The target was a bacterial FeoA-like domain protein, from a family associated with ferrous iron transport. Its site comprised an exposed strand edge and the helices and loops beside it.

Target sequence: MTHDKKKTPKILALVQAPPGVPLKLVSIDGGQGVRQRLFALGLHIEDTIELQSQAILRGPVLVHNLASNTSIALGRGVAQKIVVERLDER

The starting design was a 71-residue minibinder: SEFFAVEIYFNGGEKVVFYADEGDKERIDKLMKNVDKYDIDIVIKKVSPEEYKKYKKERRKGLKLLEKLLQ

Structure prediction before any mutation:
Amino acid sequence: MTHDKKKTPKILALVQAPPGVPLKLVSIDGGQGVRQRLFALGLHIEDTIELQSQAILRGPVLVHNLASNTSIALGRGVAQKIVVERLDER
Amino acid sequence: SEFFAVEIYFNGGEKVVFYADEGDKERIDKLMKNVDKYDIDIVIKKVSPEEYKKYKKERRKGLKLLEKLLQ
């Protein structure tokens, strides 16, 4: 894990978030097709999610939805369109 | 022992669901690492043993699909 915490803004792209930190899904920066695709996968605005640790740095993005206790694997192109807010208190 | 529903979403909107147990985790992890290659999305949900038993015969069909995708 890199130590770039000092440069991590409160609201950021999912793919730039630290893994294992609770995040709120605040927006999806894509067209209606991307929005519908993510909704069908159980990813909704205001859901609390976590980026899971992964061995592949530029590969698929693994997300855990804490509300539904589901794990979701997304292609990186779609994942780059998800905007989140860090919910960590420290 | 945990049991899972593995849902594979294809770009055309088609969805395939198969049921898995902890013994399938390595193959599922390989599939998850290849979602960009196949233009799919994967959702994994924990399910009850009762649900797993009810749909276990669909597991064979899903495992064949998984093996085909991992080639």
């Amino acid at each position: 894990m890199t130590h770039d915490k000092k440069k991590t803004p409160k609201i950021l792209a999912l793919v730039q978030a630290p893994p294992g930190v609770p995040l709120k899904l605040v927006s999806i920066d894509g067209g209606q097709g991307v929005r519908q695709r993510l909704f069908a996968l159980g990813l909704h605005i205001e859901d609390t999610i976590e980026l899971q640790s992964q061995a592949i740095l530029r590969g698929p993005v693994l997300v855990h939805n804490l509300a539904s206790n589901t794990s979701i694997a997304l292609g990186r192109g779609v994942a780059q369109k998800i905007v989140v807010e860090r919910l960590d208190e420290r | 022992s945990e049991f899972f529903a593995v849902e594979i979403y294809f770009n055309g909107g088609e969805k395939v669901v198969f049921y898995a147990d902890e013994g399938d985790k390595e193959r599922i992890d390989k599939l998850m690492k290849n979602v960009d290659k196949y233009d799919i999305d994967i959702v994994i949900k924990k399910v009850s043993p009762e649900e797993y038993k009810k749909y276990k015969k669909e597991r064979r069909k899903g495992l064949k699909l998984l093996e085909k995708l991992l080639q």

Structures and the effects of each change were inferred by computation, not measured.

At the start, the binder's third strand paired with the target's edge, binder I42 and I44 making backbone hydrogen bonds to target A73 and S71. The binder's first helix lay against target P60, L62, A73 and G75. Each candidate was built on the best design so far, the incumbent, and compared with it.

The first candidate was M32V/I40E/V43E. Binder M32, in the first helix, had rested on target L62 and A73, loop residue I40 had grazed target R37, and V43, in the third strand, had sat against target L41 and I72. Following these changes, predicted binding was greatly reduced. No reliable pose emerged. A charge in the hydrophobic contact at position 43 was a plausible cause, but the changes could not be separated.

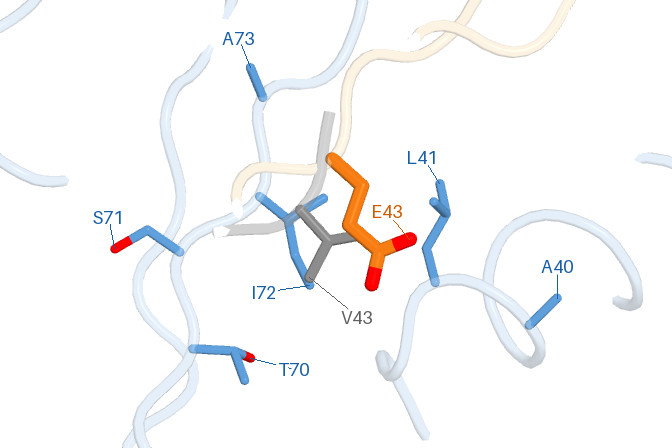
Binder V43E near target L41, T70 and I72, with the old side chain gray, the new one orange and target residues blue. The close-ups each come from a single predicted structure, whose polar contacts are dashed; some don't hold up in repeat predictions, and the text doesn't count them.

D41W replaced a third-strand aspartate that had formed a salt bridge with target R37 and touched target L41. Incorporating it was predicted to reduce affinity sharply. The binder could not be placed with confidence. This design may have depended on the charge pair, and the bulky indole apparently offered no substitute.

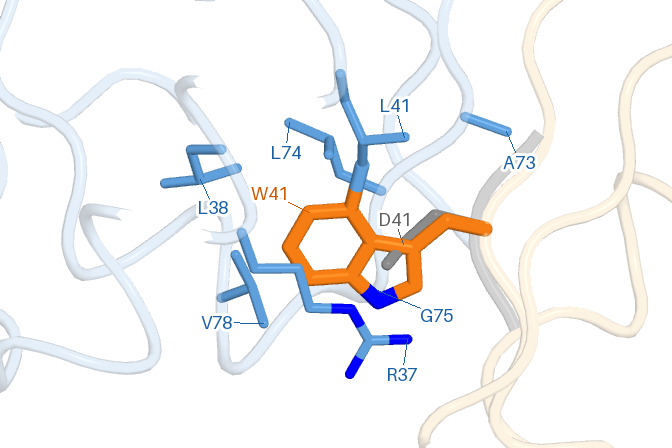
Binder D41W among target R37, L41, L74 and V78.

D36P altered a first-helix residue that had leaned on target G75 and hydrogen-bonded to the backbone of target R76. Predicted binding after this change: reduced. The bound arrangement was uncertain. Proline cannot make that side-chain bond and tends to distort helices, and either effect could have contributed.

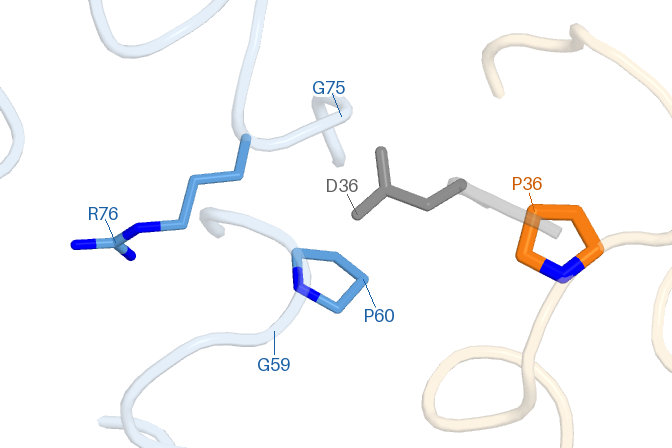
Binder D36P laid onto the incumbent's pose, beside target P60, G75 and R76.

M32W enlarged the helix residue lying on target L62 and A73. Modeling suggested that, upon this change, the binder lost much of its affinity. It had no dependable pose. A flexible methionine can adapt to the face of a sheet, whereas the rigid indole probably fitted poorly there.

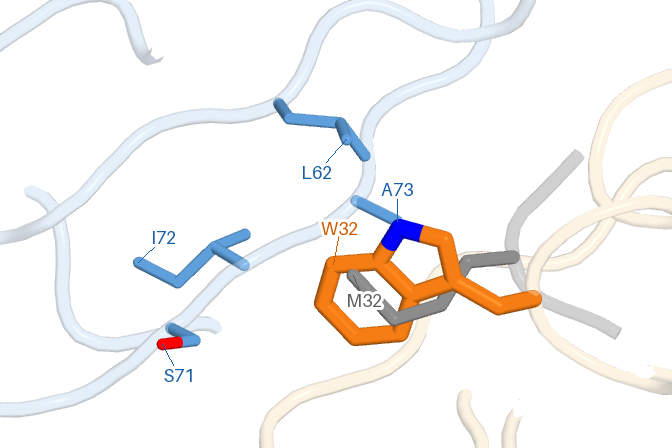
Binder M32W beside target L62, S71 and A73.

V43N put a polar amide where the strand's valine had met target L41 and I72. Introducing it gave a decline in predicted binding. Binder N43 still touched target I72 and hydrogen-bonded to the backbone of target L41. Binder Y9 gained packing against target A40 and binder D41 a bond to the target G75 backbone, while binder D36 lost its packing there. The added bonds apparently did not repay the loss of hydrophobic contact.

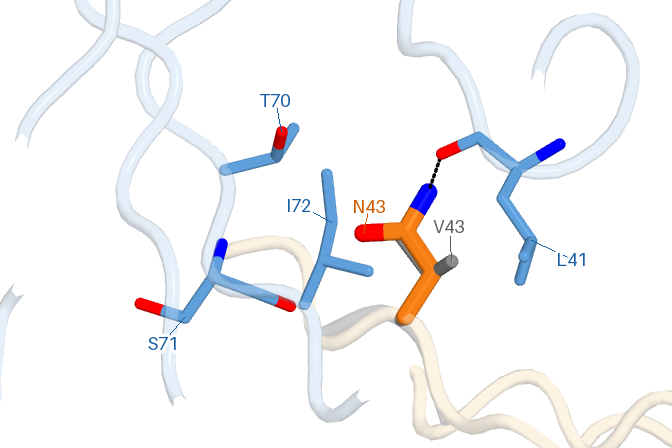
Binder V43N with target L41, T70 and I72.

D41T exchanged the binder's salt-bridge partner for target R37 for a small, neutral residue. Following D41T, computed binding was greatly reduced, and no convincing complex formed. Threonine usually suits strands, so this result, alongside D41W, pointed to loss of the carboxylate in this background rather than to bulk alone.

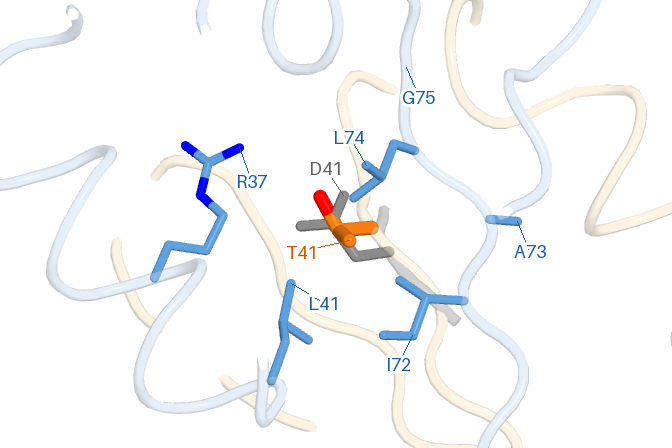
Binder D41T near target R37, L41 and G75.

I44P changed the strand residue whose backbone had paired with target S71. Incorporating it was expected to reduce affinity. The pose was unresolved. Proline lacks an amide hydrogen and fits poorly in a regular strand, so it likely disturbed the pairing.

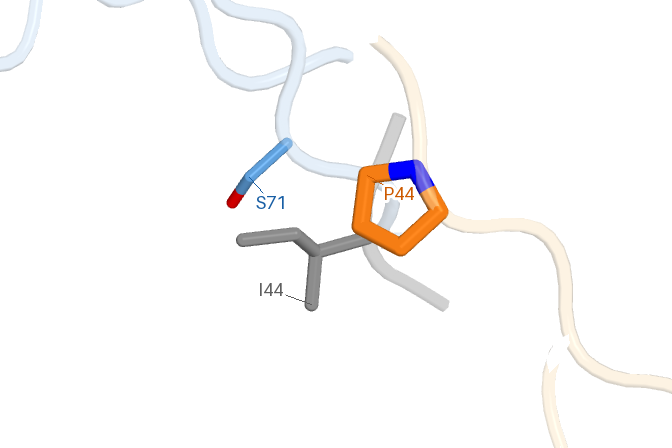
Binder I44P opposite target S71.

K33I/D36N/I42K spanned helix and strand. Binder K33 had only brushed target P60, D36 had contacted target G75 and R76, and I42 had paired with target A73. Predicted binding after the combination: much reduced. With no trustworthy pose, no single change could be blamed, although the lysine gave up a hydrophobic, strand-favoring side chain.

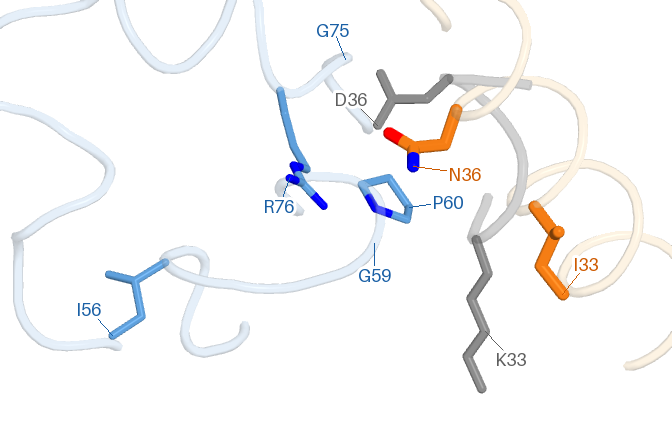
Binder D36N and K33I near target P60, G75 and R76.

I42E placed an acid at the strand position bonded through its backbone to target A73. Modeling suggested that the binder lost a great deal of affinity. No settled pose was found. Glutamate can make the same backbone bonds, so the side chain seemed to matter too, perhaps by holding the strand in shape.

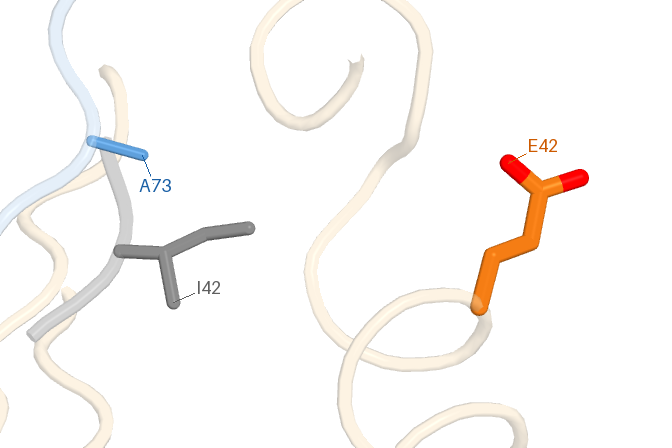
Binder I42E laid onto the incumbent's pose, opposite target A73.

D36R/D41F/I44L replaced the helix aspartate at target G75 and R76, the strand aspartate at target R37 and L41, and the isoleucine paired with target S71. Introducing them gave a steep decline in predicted binding, without a credible pose. Removing acids and adding arginine near the target's arginines may have been unfavorable, though the individual effects were unknown.

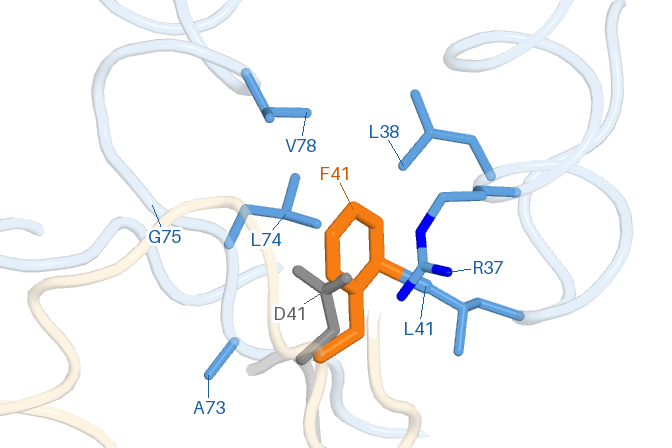
Binder D41F among target R37, L41, L74 and V78.

A5R changed a first-strand residue that had no consistent contact with the target. Following A5R, predicted binding was enhanced, and this candidate replaced the starting design as incumbent. The arginine made no lasting contact either, although binder V43 now also reached target T70. The contacts did not clearly explain the gain, which may have been indirect.

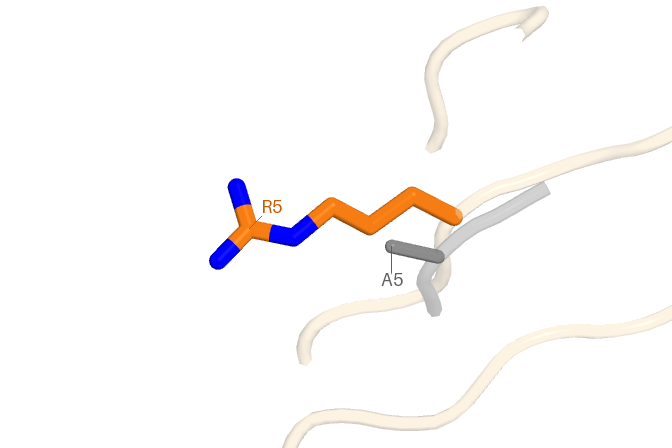
Binder A5R, with no target residue close enough to be drawn.

I42L/V43I/I44H rewrote the paired strand, where binder I42 and I44 had bonded to target A73 and S71, and V43 had nestled against target L41, T70 and I72. Incorporating the set was predicted to reduce affinity severely. The binder's placement became unreliable. Losing β-branching at 42 and 44 or crowding at 43 could have been responsible, but neither was isolated.

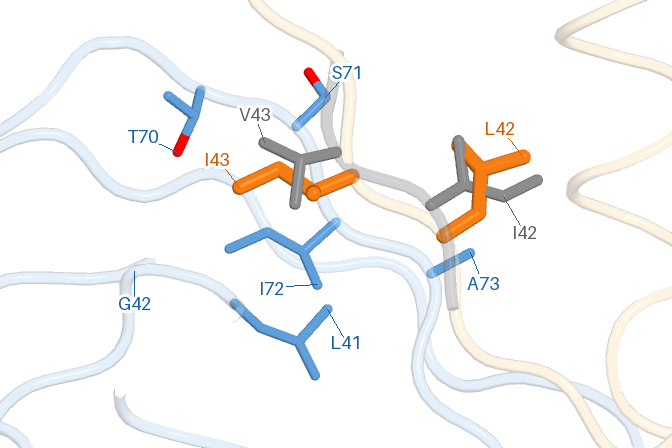
Binder V43I and I42L with target L41, T70, I72 and A73.

M32L/D36A/V43L altered the helix contacts with target L62, A73 and G75 and the strand contact with target L41, T70 and I72. Predicted binding after these changes: greatly reduced. No clear pose remained. Both leucines preserved hydrophobicity, so side-chain shape, the lost aspartate or both probably mattered.

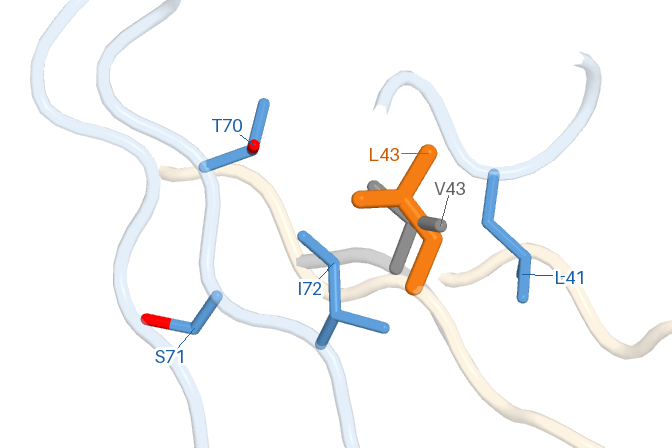
Binder V43L beside target L41, T70 and I72.

N11Y put an aromatic ring on a binder loop residue that had made no persistent target contact. Modeling suggested that, upon N11Y, the binder gained substantially in affinity, and the change was carried forward with A5R. Binder Y11 lay against target R37, and binder D41 gained a hydrogen bond to the target G75 backbone. Aromatic rings pack well against arginine, so the tyrosine plausibly extended the interface while steadying the salt-bridge partner of D41.

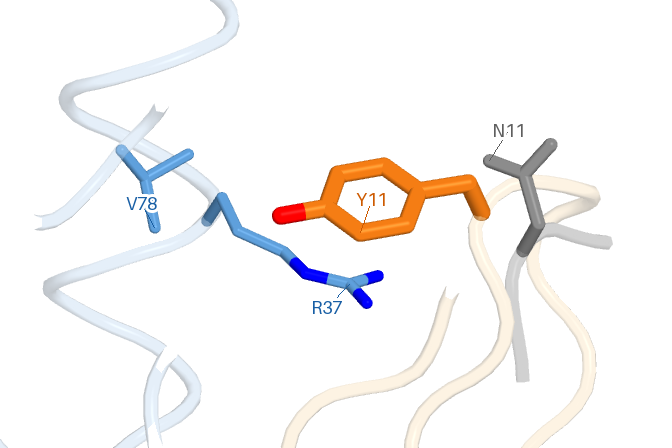
Binder N11Y near target R37 and V78.

M32F placed a ring where the helix methionine had touched target L62 and A73. Introducing it gave a large decline in computed binding. The complex was poorly defined. As with tryptophan, a rigid aromatic seemed ill suited to the space between binder helix and target sheet.

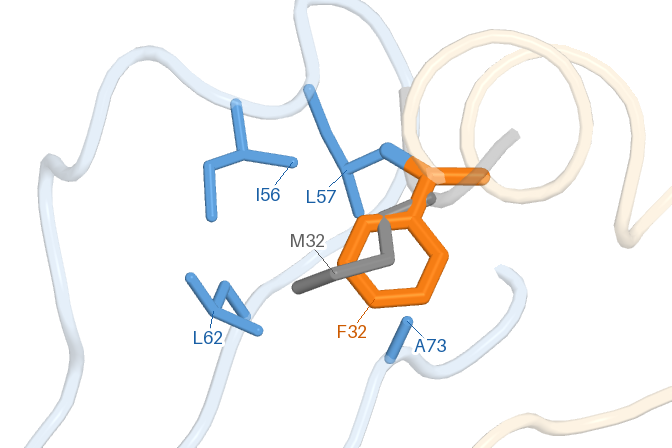
Binder M32F with target I56, L57, L62 and A73.

Y9H/I42V/I44V involved the first and third strands. Binder Y9 had rested on target A40 and L41, bonding to the backbone of A40 and, through its own backbone, to target R37. The isoleucines had paired with target A73 and S71. Following these changes, predicted binding was enhanced, and all three entered the incumbent. Binder H9 lost the bond to target A40 but kept the other contacts, both valines maintained the pairing, and binder M32 gained contact with target S71. Smaller β-branched residues may have let the strand settle better, but no change could be credited alone.

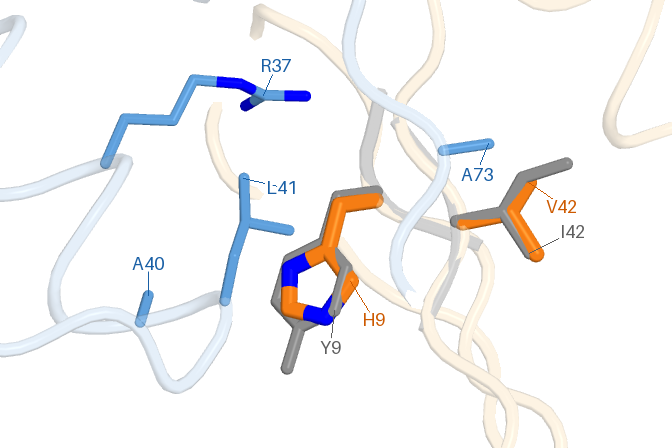
Binder Y9H and I42V with target R37, A40, L41 and A73.

I40V shortened a loop residue that had only skimmed target R37 and G75. Incorporating it was predicted to leave affinity about the same, and it was not kept. The valine remained just as peripheral, which probably explained the tolerance. Binder D36 picked up target P60, while binder V43 lost target T70.

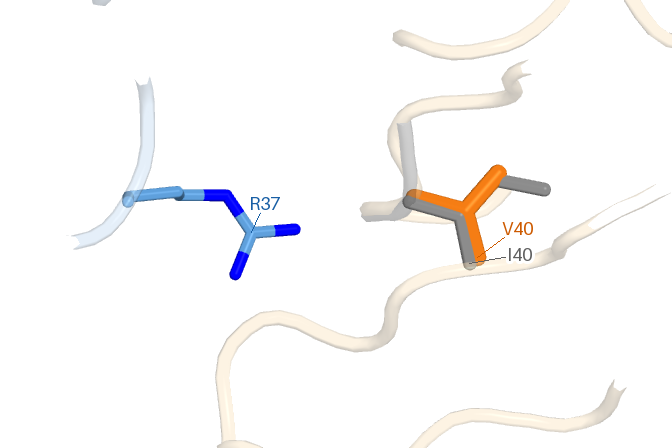
Binder I40V near target R37.

In F10Y/D41F/V44S, first-strand F10 had bonded through its backbone to target R37. Binder D41 had held the salt bridge to that arginine and contacted target L41 and G75, and V44 had paired with target S71. Predicted binding after the combination: essentially unchanged, so the incumbent stayed. Binder Y10 and S44 kept the backbone bonds, and F41 packed against target R37, L41, L74 and V78. A backbone bond to target R37 shifted from binder H9 to Y11, and H9 left target A40. Binder D36 gained target P60 but lost its bond to target R76. Hydrophobic packing may have offset the lost salt bridge here. D41F had fared far worse earlier, but with different companions and before Y11 was present, so its effect appeared to depend on context.

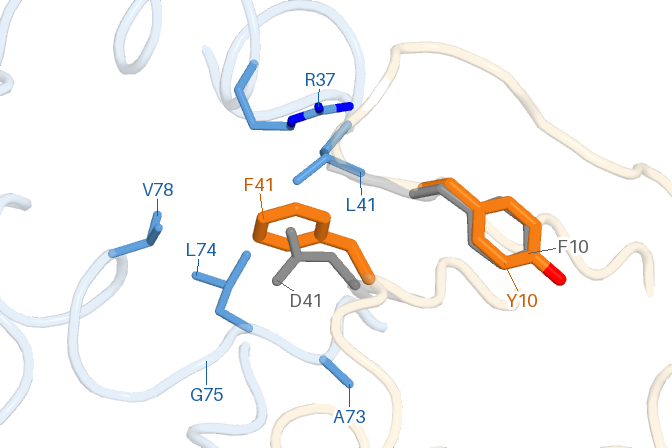
Binder D41F and F10Y among target R37, L41, L74 and V78.

V42W put a large aromatic at the strand position paired with target A73. Modeling suggested that the binder lost much of its affinity, and the change was dropped. No reliable pose was obtained. Together with I42E, this implied a preference for a compact, hydrophobic side chain, even though the target contact ran through the backbone.

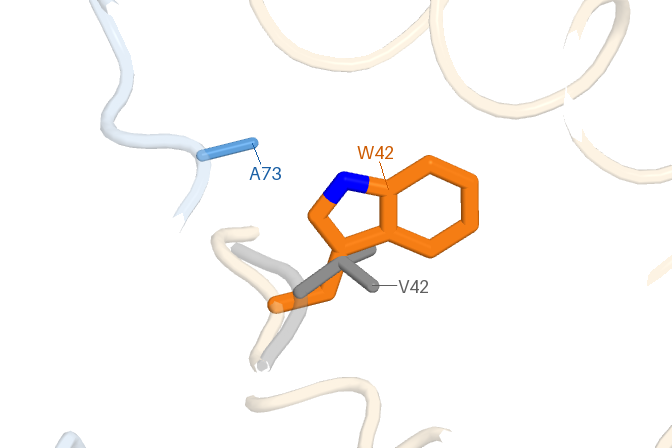
Binder V42W opposite target A73.

The best design overall was A5R/Y9H/N11Y/I42V/I44V, with a confidently modelled interface and far better predicted binding than the start: SEFFRVEIHFYGGEKVVFYADEGDKERIDKLMKNVDKYDIDVVVKKVSPEEYKKYKKERRKGLKLLEKLLQ

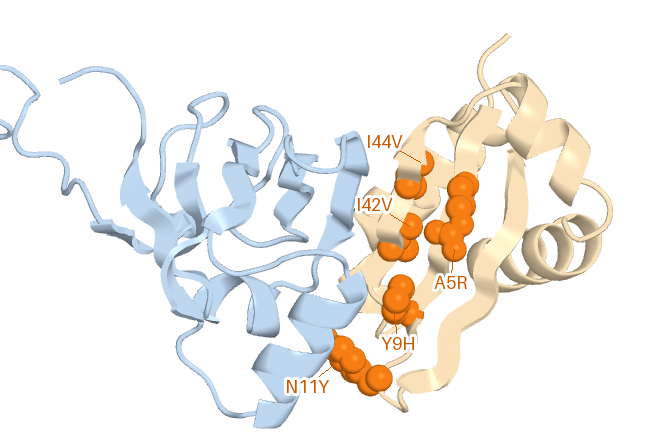
The whole final complex, with the target pale blue, the binder pale orange and side chains that differ from the start as orange spheres.

The predictions favored a binder strand paired with target A73 and S71 through positions 42 and 44. Valine or isoleucine suited both, and 44 also accepted serine in one combination. Between them, they favored valine at 43 against target L41, T70 and I72. In the binder's helix, they favored flexible methionine at 32, with V35 against target P60 and D36 beside target G75 and R76.

Around target R37, the favored arrangement combined backbone bonds from binder positions 9 and 10, a tyrosine at 11 and an aspartate at 41, where phenylalanine was tolerated in one setting without a gain. Histidine or tyrosine at binder position 9 covered target A40 and L41, and arginine at 5 helped for unclear reasons. In the binder, the predictions argued against proline at 36 or 44, aromatics at 32, an acid or a bulky ring at 42, a polar residue at 43, and removing the acid at 41 without compensating contacts.